The target is a glycosyltransferase from Bradyrhizobium.

Target sequence: MFDFQADSLPENFRYVGPLLDVPNWSKSRQTEAWRAPWSAQSGRPRGLIACSTGAQGQRELFQRIITAMEAVEIDALATAGPNVDVADLRAPNNVHLVRGAPHDLVMKDVSVVISQGGHGTTTRSLINGLPQLILPMGRDQAANAARVEAKGAGLQLPPTASEAEIAAAVNRLIAEPQFRKAARLLGEAMKVDIDRSGLVDEMEAIAAIGRAARPQPKKQPLRKSA

Starting minibinder sequence: SGFFKLDVSVKIEMFPDEDGEPAALVELTARVENDDPAIIAALEQAFRNHARRHGFKLSDIEVVQLSPSRPFFIARMILSENN

Predicted complex (target, then binder):
Amino acid sequence: MFDFQADSLPENFRYVGPLLDVPNWSKSRQTEAWRAPWSAQSGRPRGLIACSTGAQGQRELFQRIITAMEAVEIDALATAGPNVDVADLRAPNNVHLVRGAPHDLVMKDVSVVISQGGHGTTTRSLINGLPQLILPMGRDQAANAARVEAKGAGLQLPPTASEAEIAAAVNRLIAEPQFRKAARLLGEAMKVDIDRSGLVDEMEAIAAIGRAARPQPKKQPLRKSA
Amino acid sequence: SGFFKLDVSVKIEMFPDEDGEPAALVELTARVENDDPAIIAALEQAFRNHARRHGFKLSDIEVVQLSPSRPFFIARMILSENN
Repeated sequence: MFDFQADSLPENFRYVGPLLDVPNWSKSRQTEAWRAPWSAQSGRPRGLIACSTGAQGQRELFQRIITAMEAVEIDALATAGPNVDVADLRAPNNVHLVRGAPHDLVMKDVSVVISQGGHGTTTRSLINGLPQLILPMGRDQAANAARVEAKGAGLQLPPTASEAEIAAAVNRLIAEPQFRKAARLLGEAMKVDIDRSGLVDEMEAIAAIGRAARPQPKKQPLRKSA
Repeated sequence: SGFFKLDVSVKIEMFPDEDGEPAALVELTARVENDDPAIIAALEQAFRNHARRHGFKLSDIEVVQLSPSRPFFIARMILSENN
């Protein structure tokens, strides 16, 4: 049995099991027509605000993040999800508020992500080399926020953070290039872990060629510990 | 199943390089329950190919023998902004 994997895996960036909470979303929604909402060549950095909104506190935080973007030199897309009527939210002129968007395609167009630190959004952001602001509300989200911050790929704030604190954090992520550099490197490193099955397949193919060219390998060493 | 059992794990450490810029050390550890030199050579070749595919420069490959019959490989790859 492969007992050593648990101790050697990168902290929350393991390849084992489903990478994302919504695997059908990334596959099926990539075929839908995606039109970027950035109608002007403003030169501003672009951002994605991707939060869960099913609970009252989540909706309130989402609105506060959206409002905070007015004080940031950013063009942002905010995705409200299926549980909130976008008419109940208010967005400044620099925030495009929509019900949903294909996050994998959006992430190719943005340079910063703001979220609550869900595993899927955190992982996809890093794989796309994107620095993040995380405002965690749940238990696993706090761990994700701490890891992203410790790796230098983002910042965290409490979900009670003011609009001014949120804006200042986003401004730092945009202005300080080390966040993006760290996010790119971490994302590339995580792709090594994600492609681990390809490494195993290649090893087996190379070993099959060597085994065919030589007699049998030595007796299996697994028996030595029994 | 393949010709042998293989466990692969990955450890990622971020650190500043000599210029203070972000760098990443990716440590691949593979446990191979086979001491055949051809299988060991195949593992080394696979690590080199994997590093190249992902844009990493391979800094080190070690064969670590933690028991008489269970060699581990540790491949260390360093990626920095300057490649």

All structures and changes in binding described here come from computational assessment of predicted interfaces, and none is measured.

## Variant 1: A38→E

Carrying A38→E, the binder is predicted to attach about as firmly as the starting design, which cannot be placed reliably on the target. The new glutamate, in the binder's first helix, only grazes target P217 and seems to add little. The starting design remains the parent sequence.

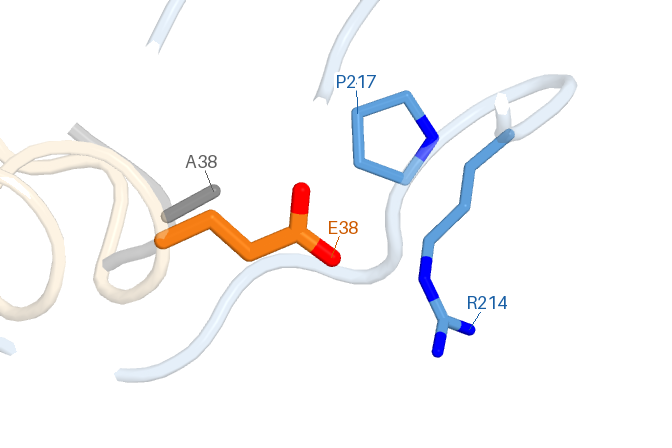
A38→E near target R214 and P217, with the old binder laid onto the new pose, the old side chain gray, the new one orange and target residues blue. Here and below, any dashes link polar atoms that lie close in one sampled model; a bond that most other predictions lack is treated as absent in the text.

## Variant 2: A24→V

What A24→V does to predicted binding is strengthen it. Where the parent sequence has no dependable placement, the variant sets this second-strand valine against target L185. Its branched side chain offers more nonpolar surface than alanine, which plausibly helps to anchor the binder on the leucine. The substitution is carried forward.

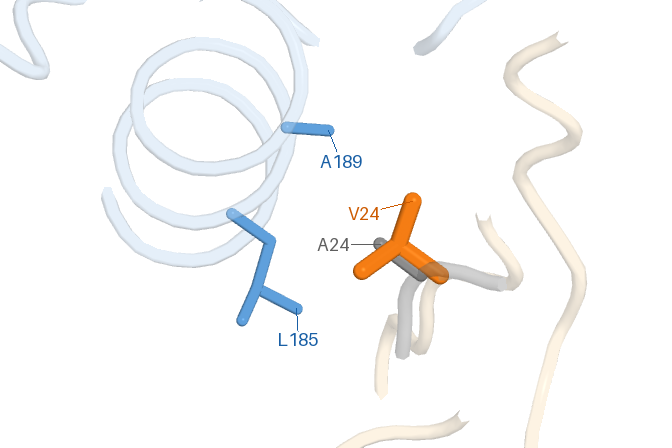
A24→V beside target L185 and A189.

## Variant 3: I39→V

The I39→V substitution is expected to leave affinity essentially unchanged. Although the binder settles somewhat differently, neither isoleucine nor valine at this first-helix position keeps consistent contact with the target, so the missing methyl group probably has little to contribute. The parent sequence is retained.

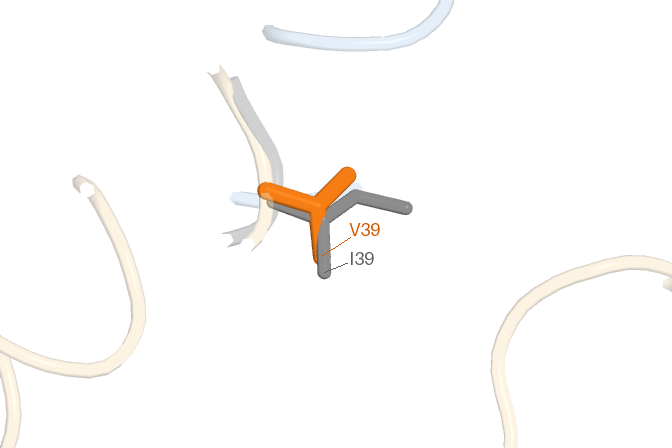
I39→V, with the old binder laid onto the new pose and no target residue close enough to draw.

## Variant 4: I39→V + H50→F + S69→G + S80→N

In silico, I39→V + H50→F + S69→G + S80→N should raise affinity greatly. In the first helix, binder H50 hydrogen-bonds to the backbone of target V192 and lies against D195 and L199. Phenylalanine gives up the bond but rests against all of these residues, a reasonable exchange beside valine and leucine. Binder V39 now meets target G210, N80 in the fourth strand brushes target L185, and loop position 69 stays out of contact.

As the binder moves, its L6, V8 and M14 gain contact with target E204, V200 and L185, respectively, while its F3, L28 and Q45 leave target R211, V192 and I206. This variant alone cannot apportion the credit, and all four substitutions enter the parent sequence.

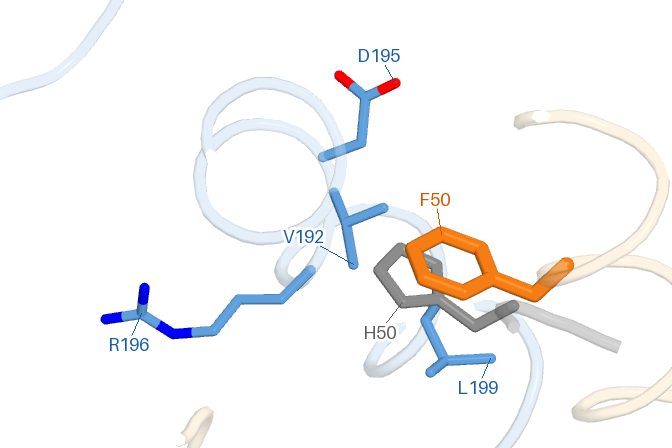
H50→F among target V192, D195, R196 and L199.

## Variant 5: P71→V

The computed outcome of P71→V is a gain in binding. Neither residue at this fourth-strand position engages the target consistently, and binder V39 loses its contact with target G210, so the contacts do not explain the gain. Valine generally suits a strand better than proline and may help the binder's own fold. The variant becomes the parent sequence.

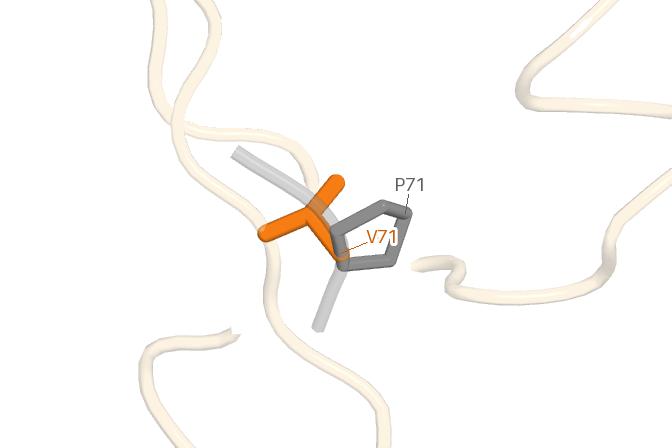
P71→V, with no target residue near enough to be shown.

## Variant 6: F56→W

Following F56→W, the binder is predicted to hold the target less tightly. From its loop, binder F56 covers target E188, A189 and V192. Tryptophan keeps E188 and A189 but loses V192, suggesting that the larger ring fits this patch less well. New contacts from binder F50 to target R196 and binder H54 to target K191 apparently do not compensate, and F56 is kept.

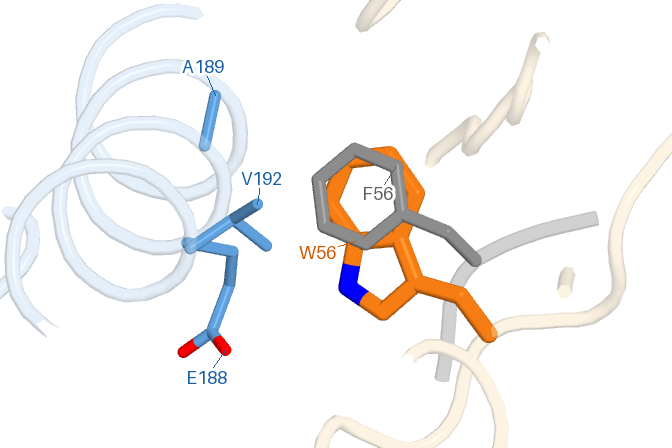
F56→W against target E188, A189 and V192.

## Variant 7: V10→L + F47→Q + F50→L + I74→H

With V10→L + F47→Q + F50→L + I74→H, the binder is expected to attach far less firmly. In the first helix, binder F47 lies against target L199 and M203, whereas glutamine only skims L199. Leucine at binder position 50 also loses L199, as does binder V8 in the altered placement. First-strand L10 preserves contact with target D193 and R196, and fourth-strand position 74 remains unengaged. Poorer coverage of the target's hydrophobic surface is a likely cause, though no substitution is isolated. None is kept.

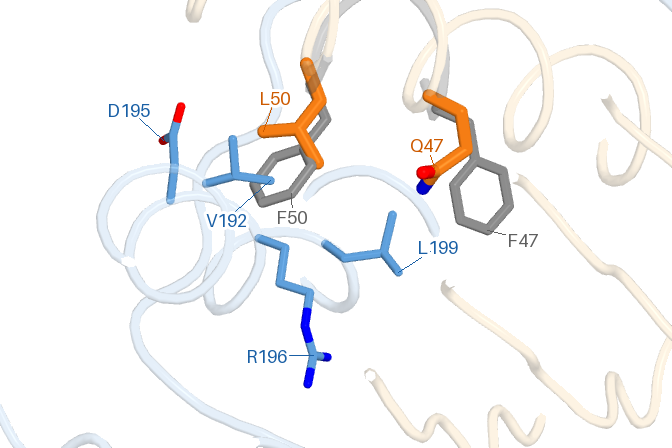
F50→L + F47→Q near target V192, D195, R196 and L199, with the old binder laid onto the new pose.

## Variant 8: F50→H

The modelled effect of F50→H is to weaken binding. This reversion restores the hydrogen bond to the backbone of target V192 at the expense of packing against that residue. The binder also moves, separating its V10, P22 and M77 from target R196, A182 and V192, respectively. A nonpolar ring appears more valuable here than the bond, which supports a role for phenylalanine in the predicted gain of variant 4. F50 stays.

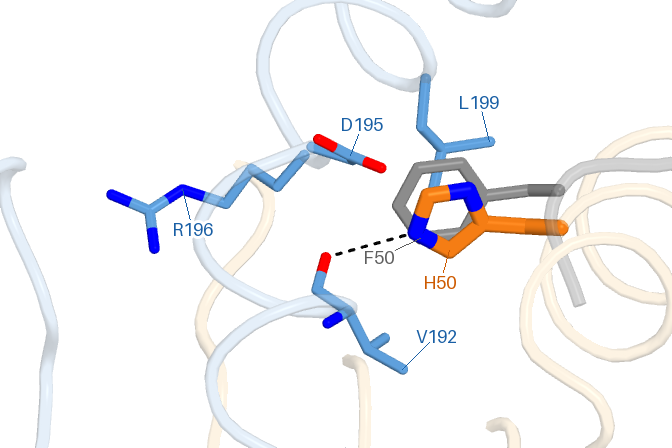
F50→H beside target V192, D195, R196 and L199.

## Variant 9: A42→S + L43→Y + F56→L + E81→S

The A42→S + L43→Y + F56→L + E81→S combination severely compromises predicted affinity. In the first helix, S42 sits more closely against target I206, and Y43 keeps the leucine's partners, target M203 and I206. In the loops, L56 retains target V192 but loses E188 and A189, while S81 forfeits a salt bridge to target R184. Hydrogen bonds from binder E33 and N34 to target R211 and A207 also vanish. Excess bulk at 43 and too little at 56 could both contribute, and the parent sequence is unchanged.

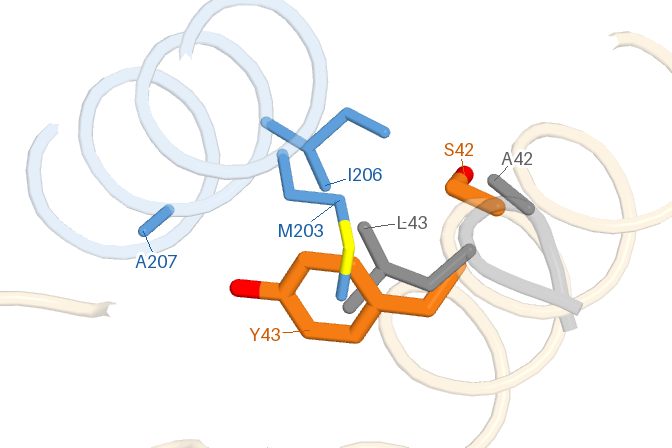
L43→Y + A42→S near target M203, I206 and A207.

## Variant 10: S1→L + L28→A + T29→W + A46→H

By computation, S1→L + L28→A + T29→W + A46→H should lower affinity sharply. In the first helix, H46 keeps the alanine's contact with target E202, adds a hydrogen bond to it and reaches I206. In the second strand, W29 meets target L9, while A28 loses the leucine's light touch on target V192 and L199. Binder position 1 remains free.

The binder repositions, losing the backbone hydrogen bond from its E33 to target R211. These mixed changes do not clearly explain so large a loss, although shortening L28 might loosen the binder's core. The variant is set aside.

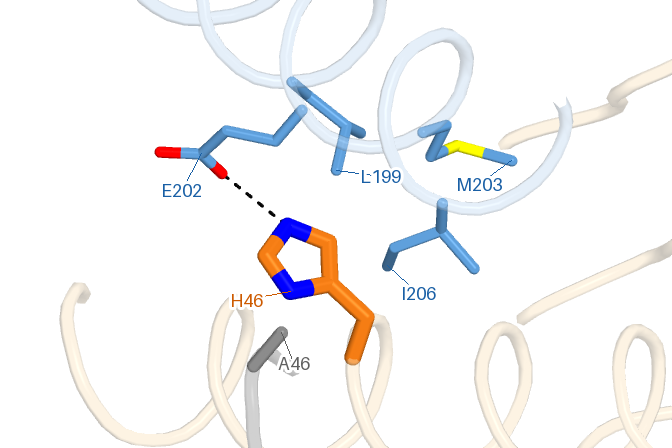
A46→H among target L199, E202, M203 and I206.

## Variant 11: E81→R

The predicted outcome of E81→R is no real change in binding. Binder E81, in a loop, rests against target K181 and forms a salt bridge with R184, whereas arginine merely brushes target L185 in an adjusted pose. Since even charge reversal is tolerated, the bridge probably contributes little, as is common for ion pairs exposed to water. The parent sequence keeps E81.

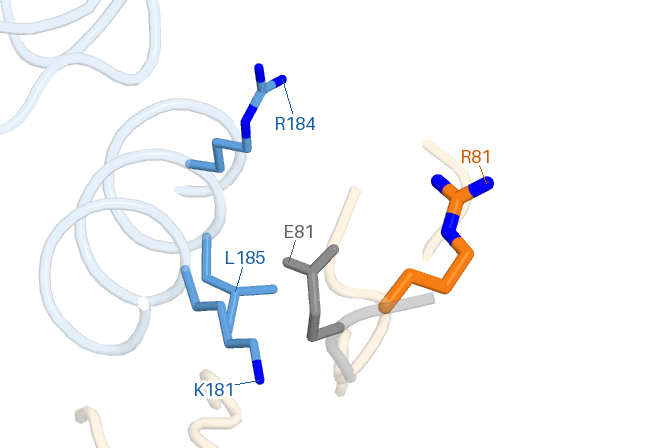
E81→R near target K181, R184 and L185.

## Variant 12: E21→R + E33→R + L43→E + E81→A

After E21→R + E33→R + L43→E + E81→A, the binder is expected to bind far less tightly. It can no longer be placed reliably, so only the old contacts offer clues. Second-strand E21 pairs with target K181, which arginine would tend to repel, and arginine at loop position 33 would bring positive charge near target R211. Glutamate at 43 would set a charge against nonpolar target M203 and I206. Loss of the E81 bridge is a less likely cause, given variant 11. Nothing is carried forward.

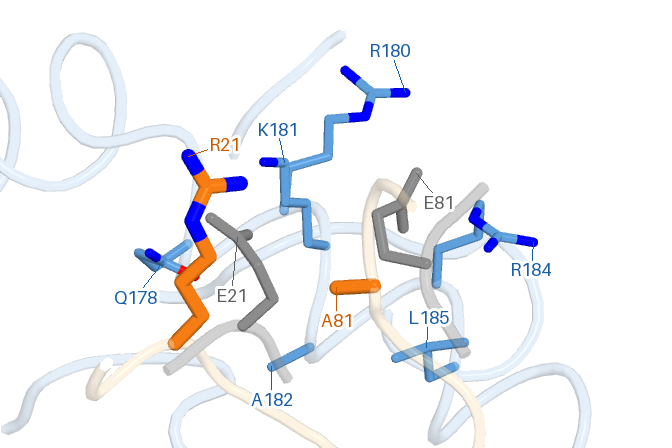
E81→A + E21→R, with the variant laid onto the earlier design's pose near target Q178, R180, K181, A182, R184 and L185.

## Variant 13: L6→R

Carrying L6→R, the binder is predicted to attach much less firmly. Its loop leucine lies against target V200, M203 and E204 and makes a backbone hydrogen bond to E204. Arginine retains only the packing against E204 and approaches the like charge of target R211. As the binder moves, its V8 replaces V10 in packing against target R196. Lost hydrophobic contact and charge repulsion probably act together, and L6 is retained.

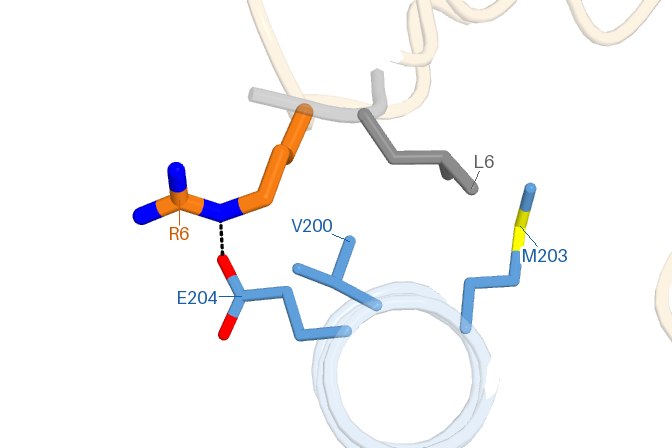
L6→R beside target V200, M203 and E204.

## Variant 14: E81→G

What E81→G does to modelled binding is leave it about as it is. The binder adjusts its position, and glycine only grazes target L185, giving up the contact with K181 and the bridge to R184. As with arginine, the result suggests that this side chain is dispensable. The parent sequence stands.

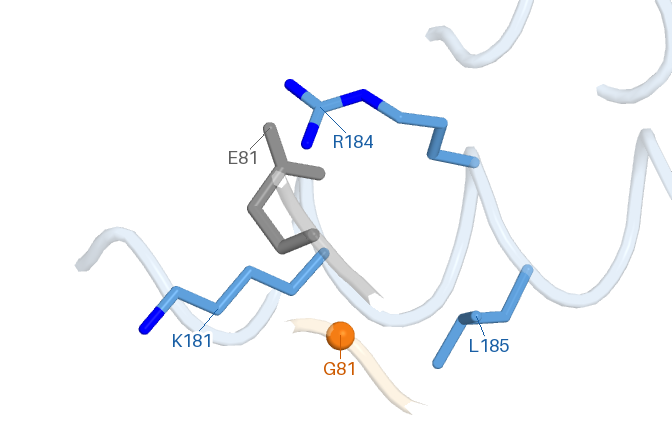
E81→G alongside target K181, R184 and L185.

## Variant 15: F4→L + F72→I + L79→I + N80→S

The F4→L + F72→I + L79→I + N80→S combination greatly reduces computed affinity. Binder F4, in a loop, lies against target R211, but leucine only skims target E204. In the fourth strand, I79 adds target A189 to L185 and E188, position 80 remains marginal, and position 72 stays off the interface. Elsewhere, binder P22 loses target Q178 and K181, binder V8 trades packing against target L199 for R196, and binder A42 gains target I206. Removing the aromatic rings may cost both a favorable arginine contact and internal packing, but these effects are not separated. The variant is dropped.

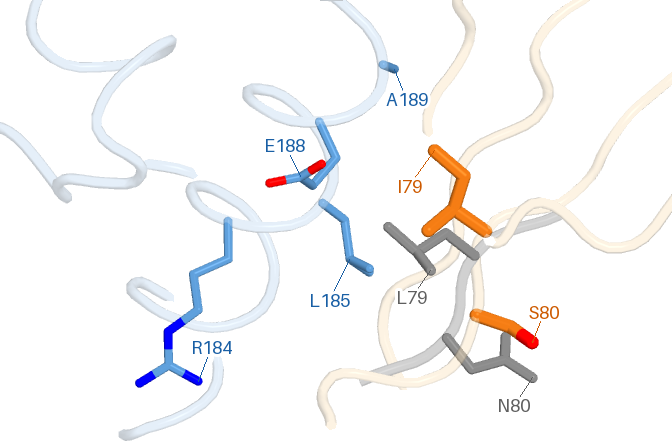
L79→I + N80→S near target R184, L185, E188 and A189.

## Variant 16: L6→V

In silico, L6→V should not appreciably alter affinity. Valine loses target V200 but keeps M203, E204 and the backbone hydrogen bond. Binder F4 gains target A208, and binder V8 moves its packing from target L199 to R196. Set beside the arginine variant, this suggests that nonpolar character matters more at position 6 than exact size. L6 stays in the parent sequence.

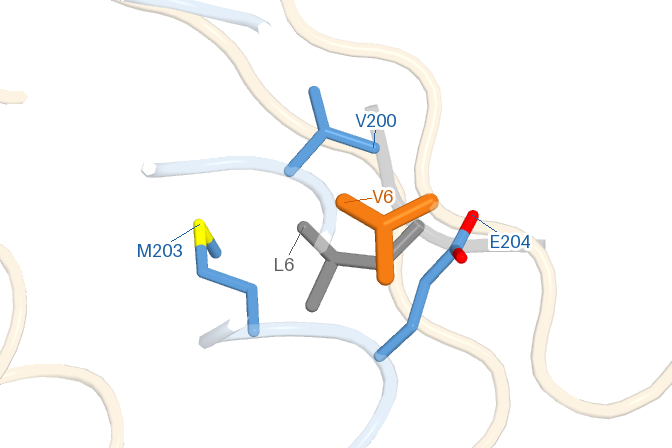
L6→V next to target V200, M203 and E204.

## Variant 17: D7→Y + I12→V + F50→L + R53→K

The expected outcome of D7→Y + I12→V + F50→L + R53→K is a large loss of binding. The binder adopts a different pose, in which first-strand V12 keeps target A189 and the backbone hydrogen bond to K151 but loses M190. Binder L50 exchanges target L199 for R196, and loop Y7 loses the aspartate's faint contacts with target R196 and V200. Helical K53 forms a salt bridge with target D195, where arginine only brushed E202. Reduced hydrophobic contact may outweigh that bridge, and none of the substitutions is adopted.

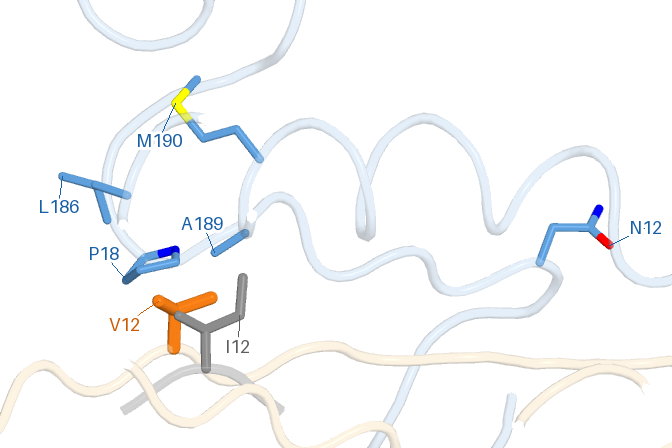
I12→V among target N12, P18, L186, A189 and M190.

## Variant 18: P22→L + F50→R + F72→I + N80→S

Following P22→L + F50→R + F72→I + N80→S, the binder is predicted to bind much less tightly. Binder R50 forms salt bridges with target D195 and E202 and a hydrogen bond to the D195 backbone, yet both it and binder M77 lose target V192. Second-strand L22 trades target Q178 and K181 for L185, and the repositioned binder loses its bridge from E21 to target K181. Binder positions 72 and 80 still make little or no contact. Polar bonds again seem a poor replacement for the F50 ring, though the other substitutions may share responsibility. The parent sequence is retained.

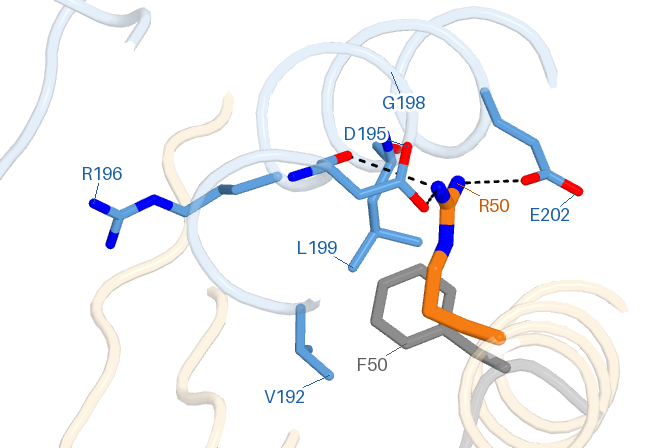
F50→R among target V192, D195, R196, G198, L199 and E202.

## The resulting design

The best design is variant 5, which carries A24→V + I39→V + H50→F + S69→G + P71→V + S80→N. It has a confidently modelled interface and is predicted to bind far better than the starting design.

Final sequence: SGFFKLDVSVKIEMFPDEDGEPAVLVELTARVENDDPAVIAALEQAFRNFARRHGFKLSDIEVVQLSPGRVFFIARMILNENN

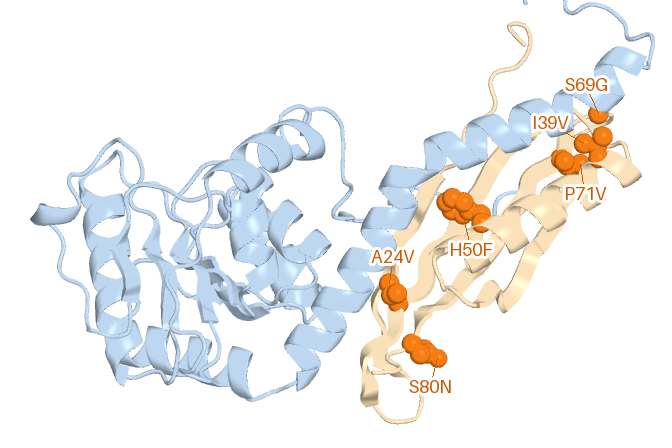
The whole final complex, with the target pale blue, the binder pale orange and side chains that differ from the start as orange spheres.

The predictions favor a binder that covers the nonpolar helical surface formed by target L185, A189, V192, L199, V200, M203 and I206. On the binder, single substitutions support valine at 24, phenylalanine at 50 and 56, and leucine or valine at 6, with valine preferred to proline at 71, away from the interface. Contacts and combined substitutions suggest, less certainly, keeping aromatic F4 and F47, aliphatic I12 and L43, and E21 and P22 opposite target K181. Binder position 81 tolerates both charge reversal and loss of its side chain.

The predictions disfavor arginine at binder position 6, histidine at 50 and tryptophan at 56, as well as the combinations that put leucine or arginine at 50 or polar residues at 43 or 47. Across these variants, they favor well-fitted hydrophobic side chains over hydrogen bonds or salt bridges gained at their expense.